# Fitting a nanobody to a helix-turn-helix protein

The site on this helix-turn-helix protein from Sphingobacteriaceae mixed arginines and lysines with nonpolar side chains and a loop of exposed backbone. Burying such a surface removes water from charged and polar groups, a cost that a binder has to repay.

Target sequence: MNETYRKEMQRIALRIRKVREYKNFSQEYLATKIGISQNAYSKIELGYSKITLDRLFHIAKLLDVDTYELLASKRH

Starting nanobody: QVQLVESGGGLVQAEGSLRLSCLVSGDVDDLFLMGWYRQAPGKQREFVARILFAGNTNYADSVRGRFTISKDNSKKTLYLQMGSLQPEDTAVYYCRLEDEDDYWGQGTQVTVSS

Co-folded model of the target and the binder:
């Protein structure tokens, strides 16, 4: 994986984690709602697993934030 | 090196208004999660308001309806518009930026007299 894309994926994963924590949701709750194990969900938040767009939209909906909040970046 | 510098504090009479600013300088890519916190003498620092990158906001119950958080990404500046100020709002107000690292400003004093 290109170093640039790896950093961007890790940043998105961190944003998911911070929003989930700020909203007081557990990883298990989100994992259950998405239909994966908590361990699989944890790897998403650590940046160890790639996330499909479909799953990203589902997570954003469950967290009740616009998907843009998770993706937005100032380029350069 | 990222720096957060608050300004706009001061002495104001009850029911008055103030606008706080927080300028972010240094090498930071995104202003993902910013917020205002306050600490009155002898008390723990408490959450006041936060804003996400694209504008989602959240407020402590004690300030809801009286304070408005906003930001200007192009100016790297966070704002807190404070209205209907009361003596219990007296505190040092701190700006916070959360991303990969956690940054705090030095604080600005707000004093509300009766």
């Amino acid at each position: 994986m290109n170093e640039t894309y790896r950093k961007e994926m890790q940043r998105i994963a961190l944003r998911i984690r911070k929003v989930r924590e700020y909203k007081n949701f557990s990883q298990e709750y989100l994992a259950t709602k998405i239909g994966i194990s908590q361990n699989a969900y944890s790897k998403i938040e650590l940046g160890y697993s790639k996330i499909t767009l479909d799953r990203l939209f589902h997570i954003a909906k469950l967290l009740d934030v616009d998907t843009y909040e998770l993706l937005a970046s100032k380029r350069h | 090196q990222v720096q957060l510098v608050e300004s706009g504090g001061g002495l104001v009479q009850a029911e008055g208004s103030l606008r706080l600013s927080c300028l972010v300088s240094g090498d930071v890519d995104d202003l993902f999660l910013m917020g205002w916190y306050r600490q009155a003498p002898g008390k723990q620092r408490e959450f006041v308001a936060r804003i996400l990158f694209a504008g989602n906001t959240n407020y402590a119950d004690s300030v809801r309806g009286r304070f408005t958080i906003s930001k200007d990404n192009s100016k790297k500046t966070l704002y807190l518009q404070m209205g209907s100020l009361q003596p219990e709002d007296t505190a040092v107000y701190y700006c916070r930026l959360e991303d990969e690292d956690d940054y705090w400003g030095q604080g600005t004093q707000v004093t509300v007299s009766s």

Residues were numbered sequentially along each chain, without an antibody scheme. All structures and binding effects came from computation rather than experiment. Each mutant was compared with the parent sequence, the best design up to that point.

## Leu33→Ile

The binder's Leu33, in CDR1, had no steady target contact. Substituting isoleucine left predicted binding about the same, and the parent sequence was kept. The mutant could not be placed reliably on the target.

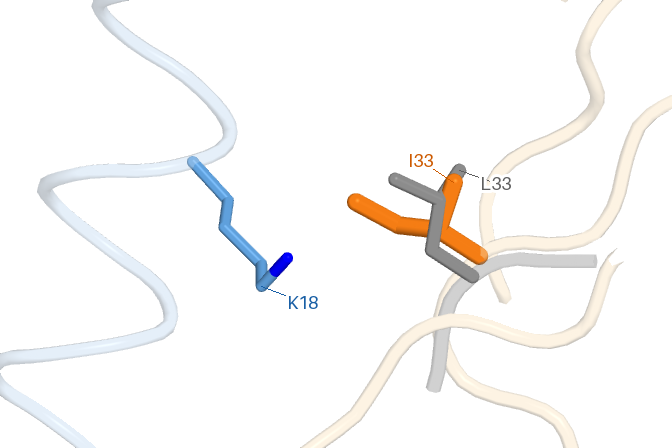
Leu33→Ile near target Lys18, with the old side chain gray, the new one orange and target residues blue. In every panel, a dashed line is a polar contact in that particular model; only those that persist from model to model count as bonds in the text.

## Phe32→Tyr and Leu52→Pro

Phe32 in CDR1 rested against target Arg15 and Lys18, and Leu52 in CDR2 against Glu69. Together the substitutions gave a predicted loss and were dropped. The binding geometry was uncertain; either burying a hydroxyl or constraining the backbone with proline might have been responsible.

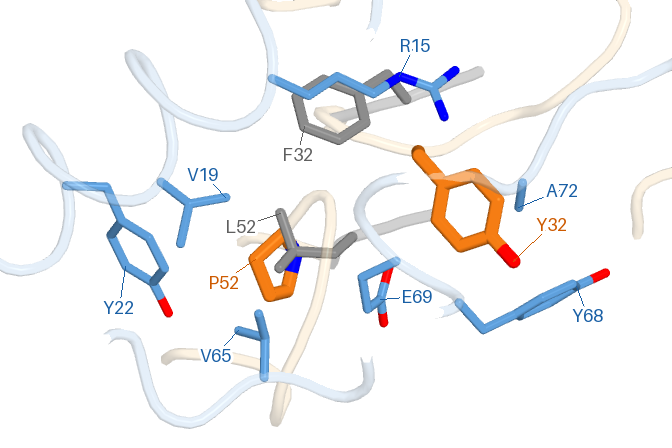
Phe32→Tyr and Leu52→Pro, overlaid on the earlier pose, near target Arg15, Tyr22 and Glu69.

## Glu100→Gln

Glu100 in CDR3 only grazed target Leu14. The predicted effect was neutral, so glutamate stayed. Glutamine merely brushed Arg11 and Leu14, suggesting that charge mattered little here in this pose.

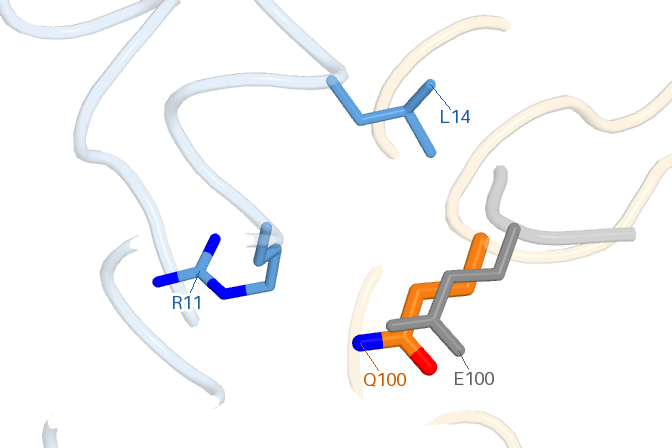
Glu100→Gln beside target Arg11 and Leu14.

## Phe53→Tyr

Phe53 in CDR2 lay against target Ala72 and Ser73, its backbone hydrogen-bonded to Glu69. Tyrosine made no appreciable predicted difference and was not adopted. No dependable pose emerged to explain the result.

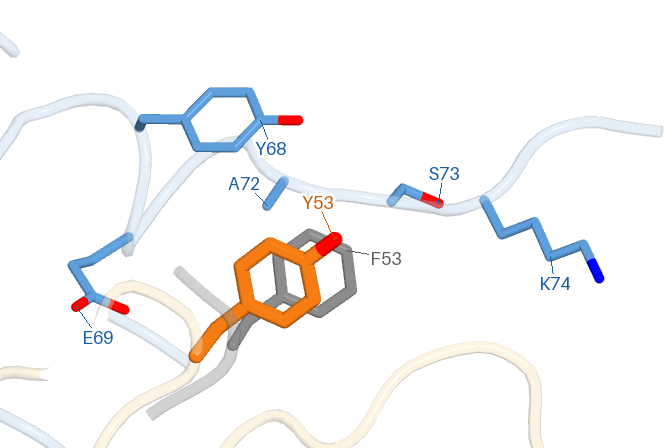
Phe53→Tyr near target Glu69, Ala72 and Ser73.

## Asp30→His

Asp30 in CDR1 formed salt bridges with target Arg11 and Arg15 and a hydrogen bond to the Lys74 backbone. Histidine brought a predicted gain, and this mutant became the parent sequence.

His30 nestled against Tyr68, Ala72 and Lys74, hydrogen-bonded to the Glu69 backbone and paired its own backbone with that of Lys74. The binder shifted: Asp27 reached target Arg75 and Val28 met Lys74, while Leu52 left Glu69 and Phe53 left Ala72 and Ser73. A ring able to both pack and hydrogen-bond apparently favored a different fit.

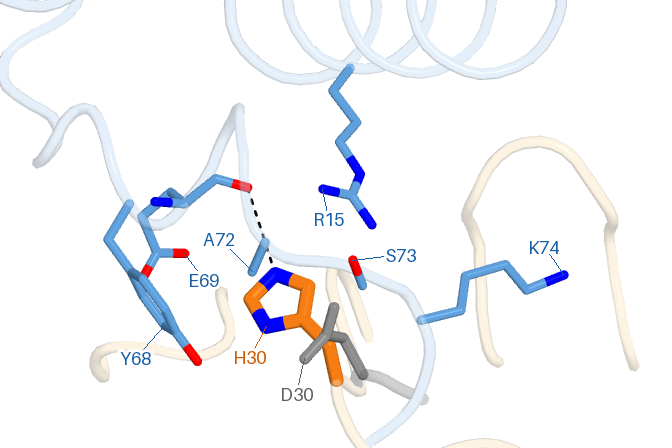
Asp30→His near target Tyr68, Glu69, Ala72 and Lys74, with the old binder overlaid on the new pose.

## Leu52→Phe and Asn56→Phe

In CDR2, Leu52 now touched target Val19 and Tyr22, while Asn56 hydrogen-bonded to the Tyr22 backbone. The pair yielded a predicted gain and was carried forward.

Phe52 covered Lys18 as well as Val19 and Tyr22, and Phe56 leaned on Lys23. Elsewhere, Leu33 reached target Lys18 and Asp99 reached Arg11. The rings plausibly buried more nonpolar surface, including the lysines' hydrocarbon stems, although their contributions could not be separated.

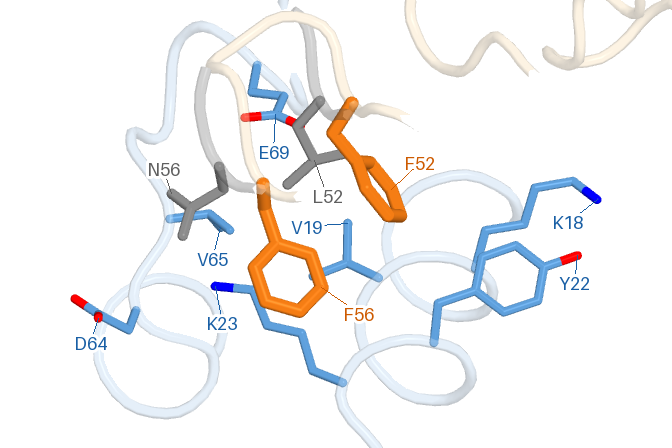
Leu52→Phe and Asn56→Phe with target Lys18, Val19, Tyr22 and Lys23.

## Asp27→Arg

Asp27 in CDR1 lay against target Arg75 in a salt bridge. Reversing the charge scarcely altered predicted binding, and the parent sequence stood. Arg27 still contacted Arg75 despite their like charges, so the salt bridge probably contributed little.

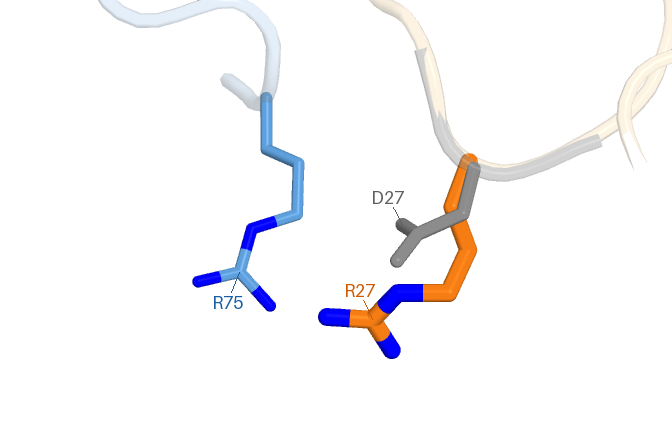
Asp27→Arg beside target Arg75.

## Asp101→Asn and Tyr103→Arg

In CDR3, Asp101 formed a salt bridge with target Lys74, which Tyr103 touched only lightly. A large predicted loss ruled this mutant out.

Neither new residue held a steady contact, and CDR1 lost its contacts from Asp27 to Arg75 and Val28 to Lys74. Removing a negative charge while adding a positive one likely suited this basic region poorly, but neither substitution was tested alone.

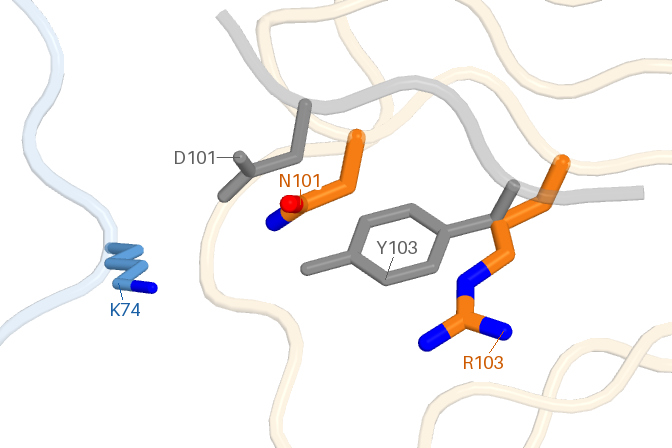
Asp101→Asn and Tyr103→Arg near target Lys74.

## Glu100→Gln in the shifted pose

By now, Glu100 rested on target Arg11 and formed salt bridges with Arg11 and Lys74. Glutamine was again neutral in the prediction and was set aside. It stayed against Arg11 and hydrogen-bonded to the Lys7 backbone, perhaps offsetting the missing salt bridges. Leu33 lost contact with target Lys18.

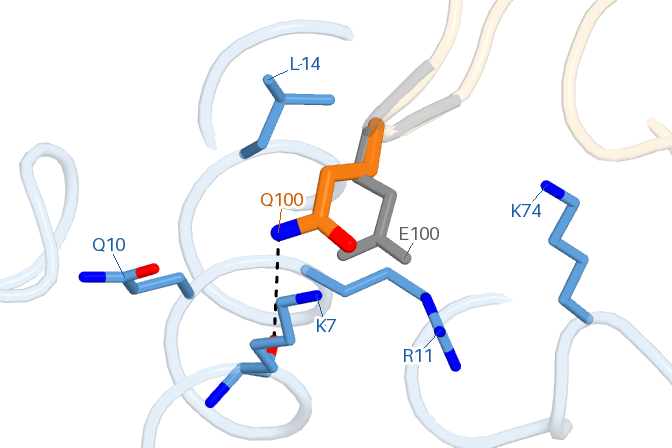
Glu100→Gln among target Lys7, Arg11 and Lys74.

## Arg50→Lys

Arg50 in CDR2 lay against target Tyr22. Lysine produced a predicted loss, so arginine remained.

Lys50 found no steady partner, and His30 lost its hydrogen bond to the Glu69 backbone. New contacts from Phe56 to target Val65 and Asp101 to Lys7 did not compensate. Arginine's flat guanidinium group may have mattered more than its charge.

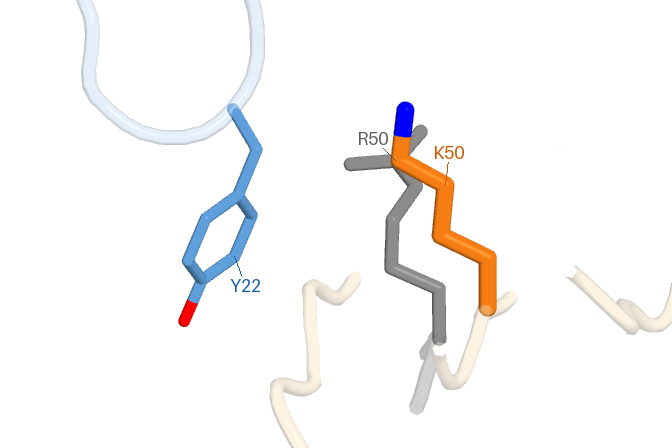
Arg50→Lys beside target Tyr22.

## Asp27→Tyr and His30→Glu

Asp27 paired with target Arg75, while His30 contacted Glu69, Ala72 and Lys74 and made hydrogen bonds to that stretch of backbone. The predicted loss was large, and the mutant was discarded.

Its pose was unresolved. Because position 27 had tolerated arginine, suspicion fell on replacing histidine with an acid near Glu69, though tyrosine could also have contributed.

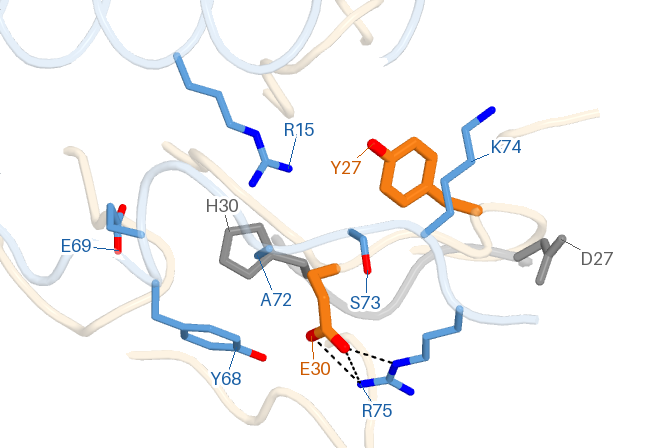
Asp27→Tyr and His30→Glu near target Glu69, Ala72, Lys74 and Arg75.

## Arg50→Ser

This substitution shortened the side chain that rested on target Tyr22. The result was a predicted loss, leaving the parent sequence in place. Serine made no lasting contact, although Phe53's backbone bonded to target Glu69 and Phe56 met Val65. As with lysine, losing the Tyr22 contact was the likely cost.

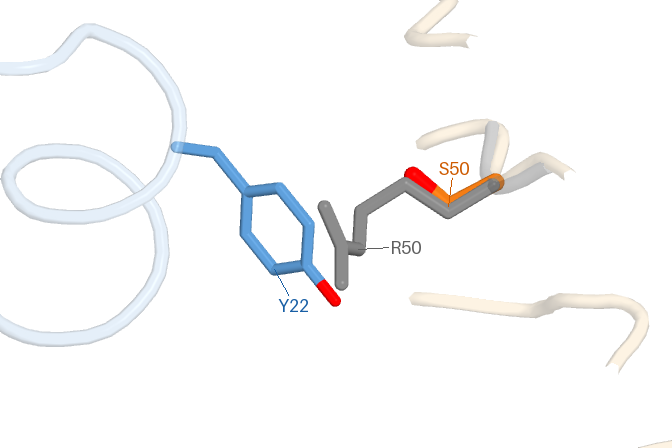
Arg50→Ser beside target Tyr22.

## Glu100→Ile

Isoleucine replaced the glutamate that bridged target Arg11 and Lys74. It was rejected after a predicted loss.

Ile100 touched Gln10 and Arg11. Binder Asp29 gained a salt bridge to Arg75 and Phe56 reached Val65, but Asp29 and His30 lost backbone pairing with Lys74, and Asp29 its bond to the His76 backbone. Given glutamine's neutrality, position 100 seemed to need polarity more than charge.

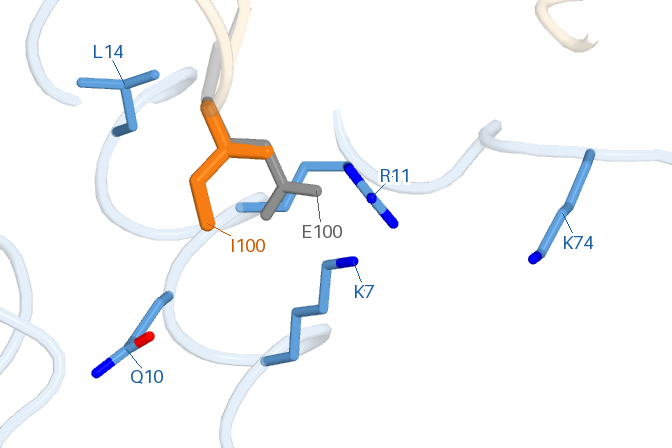
Glu100→Ile near target Gln10, Arg11 and Lys74.

## Leu33→Ile in the shifted pose

Leu33, originally without a partner, now contacted target Lys18 and Tyr22. This time isoleucine gave a predicted gain and entered the parent sequence.

Ile33 touched only Tyr22. Binder Glu98 also settled against Tyr22, and Phe52 traded Lys18 for Lys23. However, Arg96 approached the like-charged target Lys18, Val28 left Lys74 and Asp99 left Arg11. These mixed changes offered no clear explanation, but the substitution's value evidently depended on its surroundings.

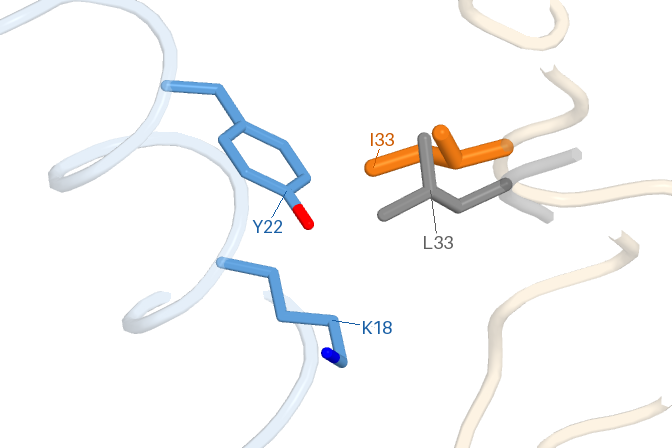
Leu33→Ile with target Lys18 and Tyr22.

## Ala54→Gly

Ala54 in CDR2 made only glancing contact with target Glu69. Removing its methyl group led to a predicted gain, and glycine was retained. The Gly54 backbone hydrogen-bonded to Glu69, probably because a smaller, more flexible residue allowed a closer approach.

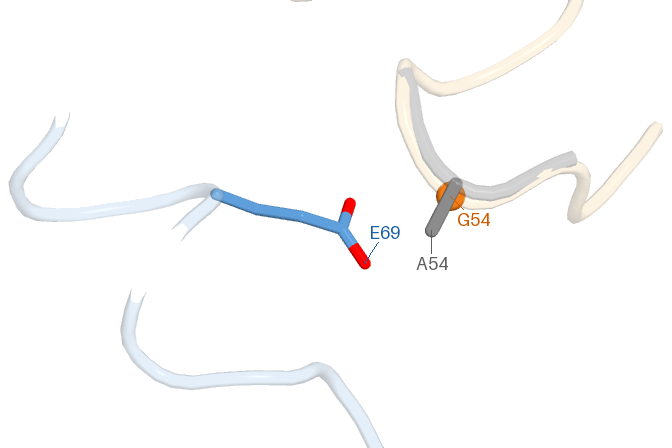
Ala54→Gly beside target Glu69.

## Arg50→Phe and Glu100→Asp

Arg50 still lay on target Tyr22, and Glu100 contacted Arg11 and Lys74 through packing and salt bridges. The combination delivered a predicted gain and was accepted.

Phe50 preserved the Tyr22 contact, and Asp100 kept the salt bridges. Phe52 reached target Val65, while Arg96 no longer crowded Lys18. An uncharged flat ring and a shorter acid were both plausible improvements, but neither could be credited alone.

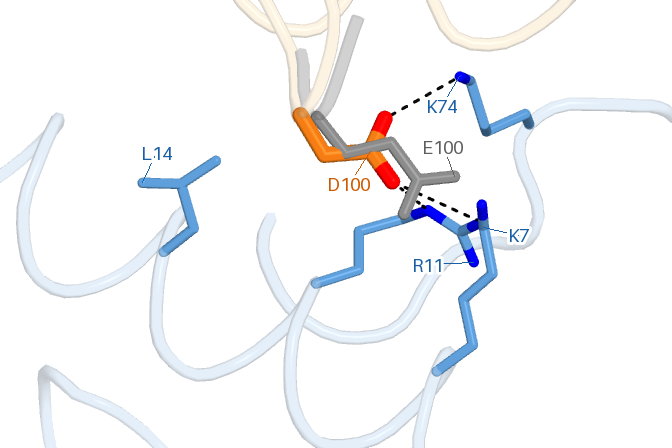
Glu100→Asp among target Lys7, Arg11, Leu14 and Lys74.

## What the target favored

The best design carried Asp30→His, Leu33→Ile, Arg50→Phe, Leu52→Phe, Ala54→Gly, Asn56→Phe and Glu100→Asp. It showed a large predicted gain over the start, with a confidently modelled interface.

Final nanobody: QVQLVESGGGLVQAEGSLRLSCLVSGDVDHLFIMGWYRQAPGKQREFVAFIFFGGFTNYADSVRGRFTISKDNSKKTLYLQMGSLQPEDTAVYYCRLEDDDDYWGQGTQVTVSS

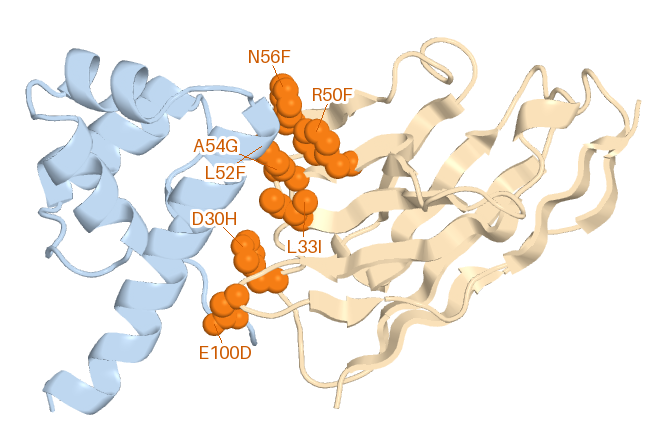
The final complex, with the target pale blue, the binder pale orange and substituted side chains as orange spheres.

The predictions favored nonpolar cover along the target's helix: binder Phe32 over Arg15, Lys18 and Val19, Ile33 and Phe50 against Tyr22, Phe52 across Val19, Tyr22, Lys23 and Val65, and Phe56 on Lys23. Near the target's tail, they favored histidine at binder position 30, backbone pairing from positions 29 and 30 to Lys74, and glycine at 54 beside Glu69.

CDR3 supplied complementary acids, with Glu98 meeting target Lys18, Asp99 meeting Arg15, Asp100 meeting Arg11 and Lys74, and Asp101 meeting Lys74. Not every salt bridge appeared essential, since position 27 tolerated arginine and position 100 glutamine.

The predictions argued against lysine or serine at 50 and isoleucine at 100. They also disfavored, as pairs only, Tyr32 with Pro52, Tyr27 with Glu30, and Asn101 with Arg103.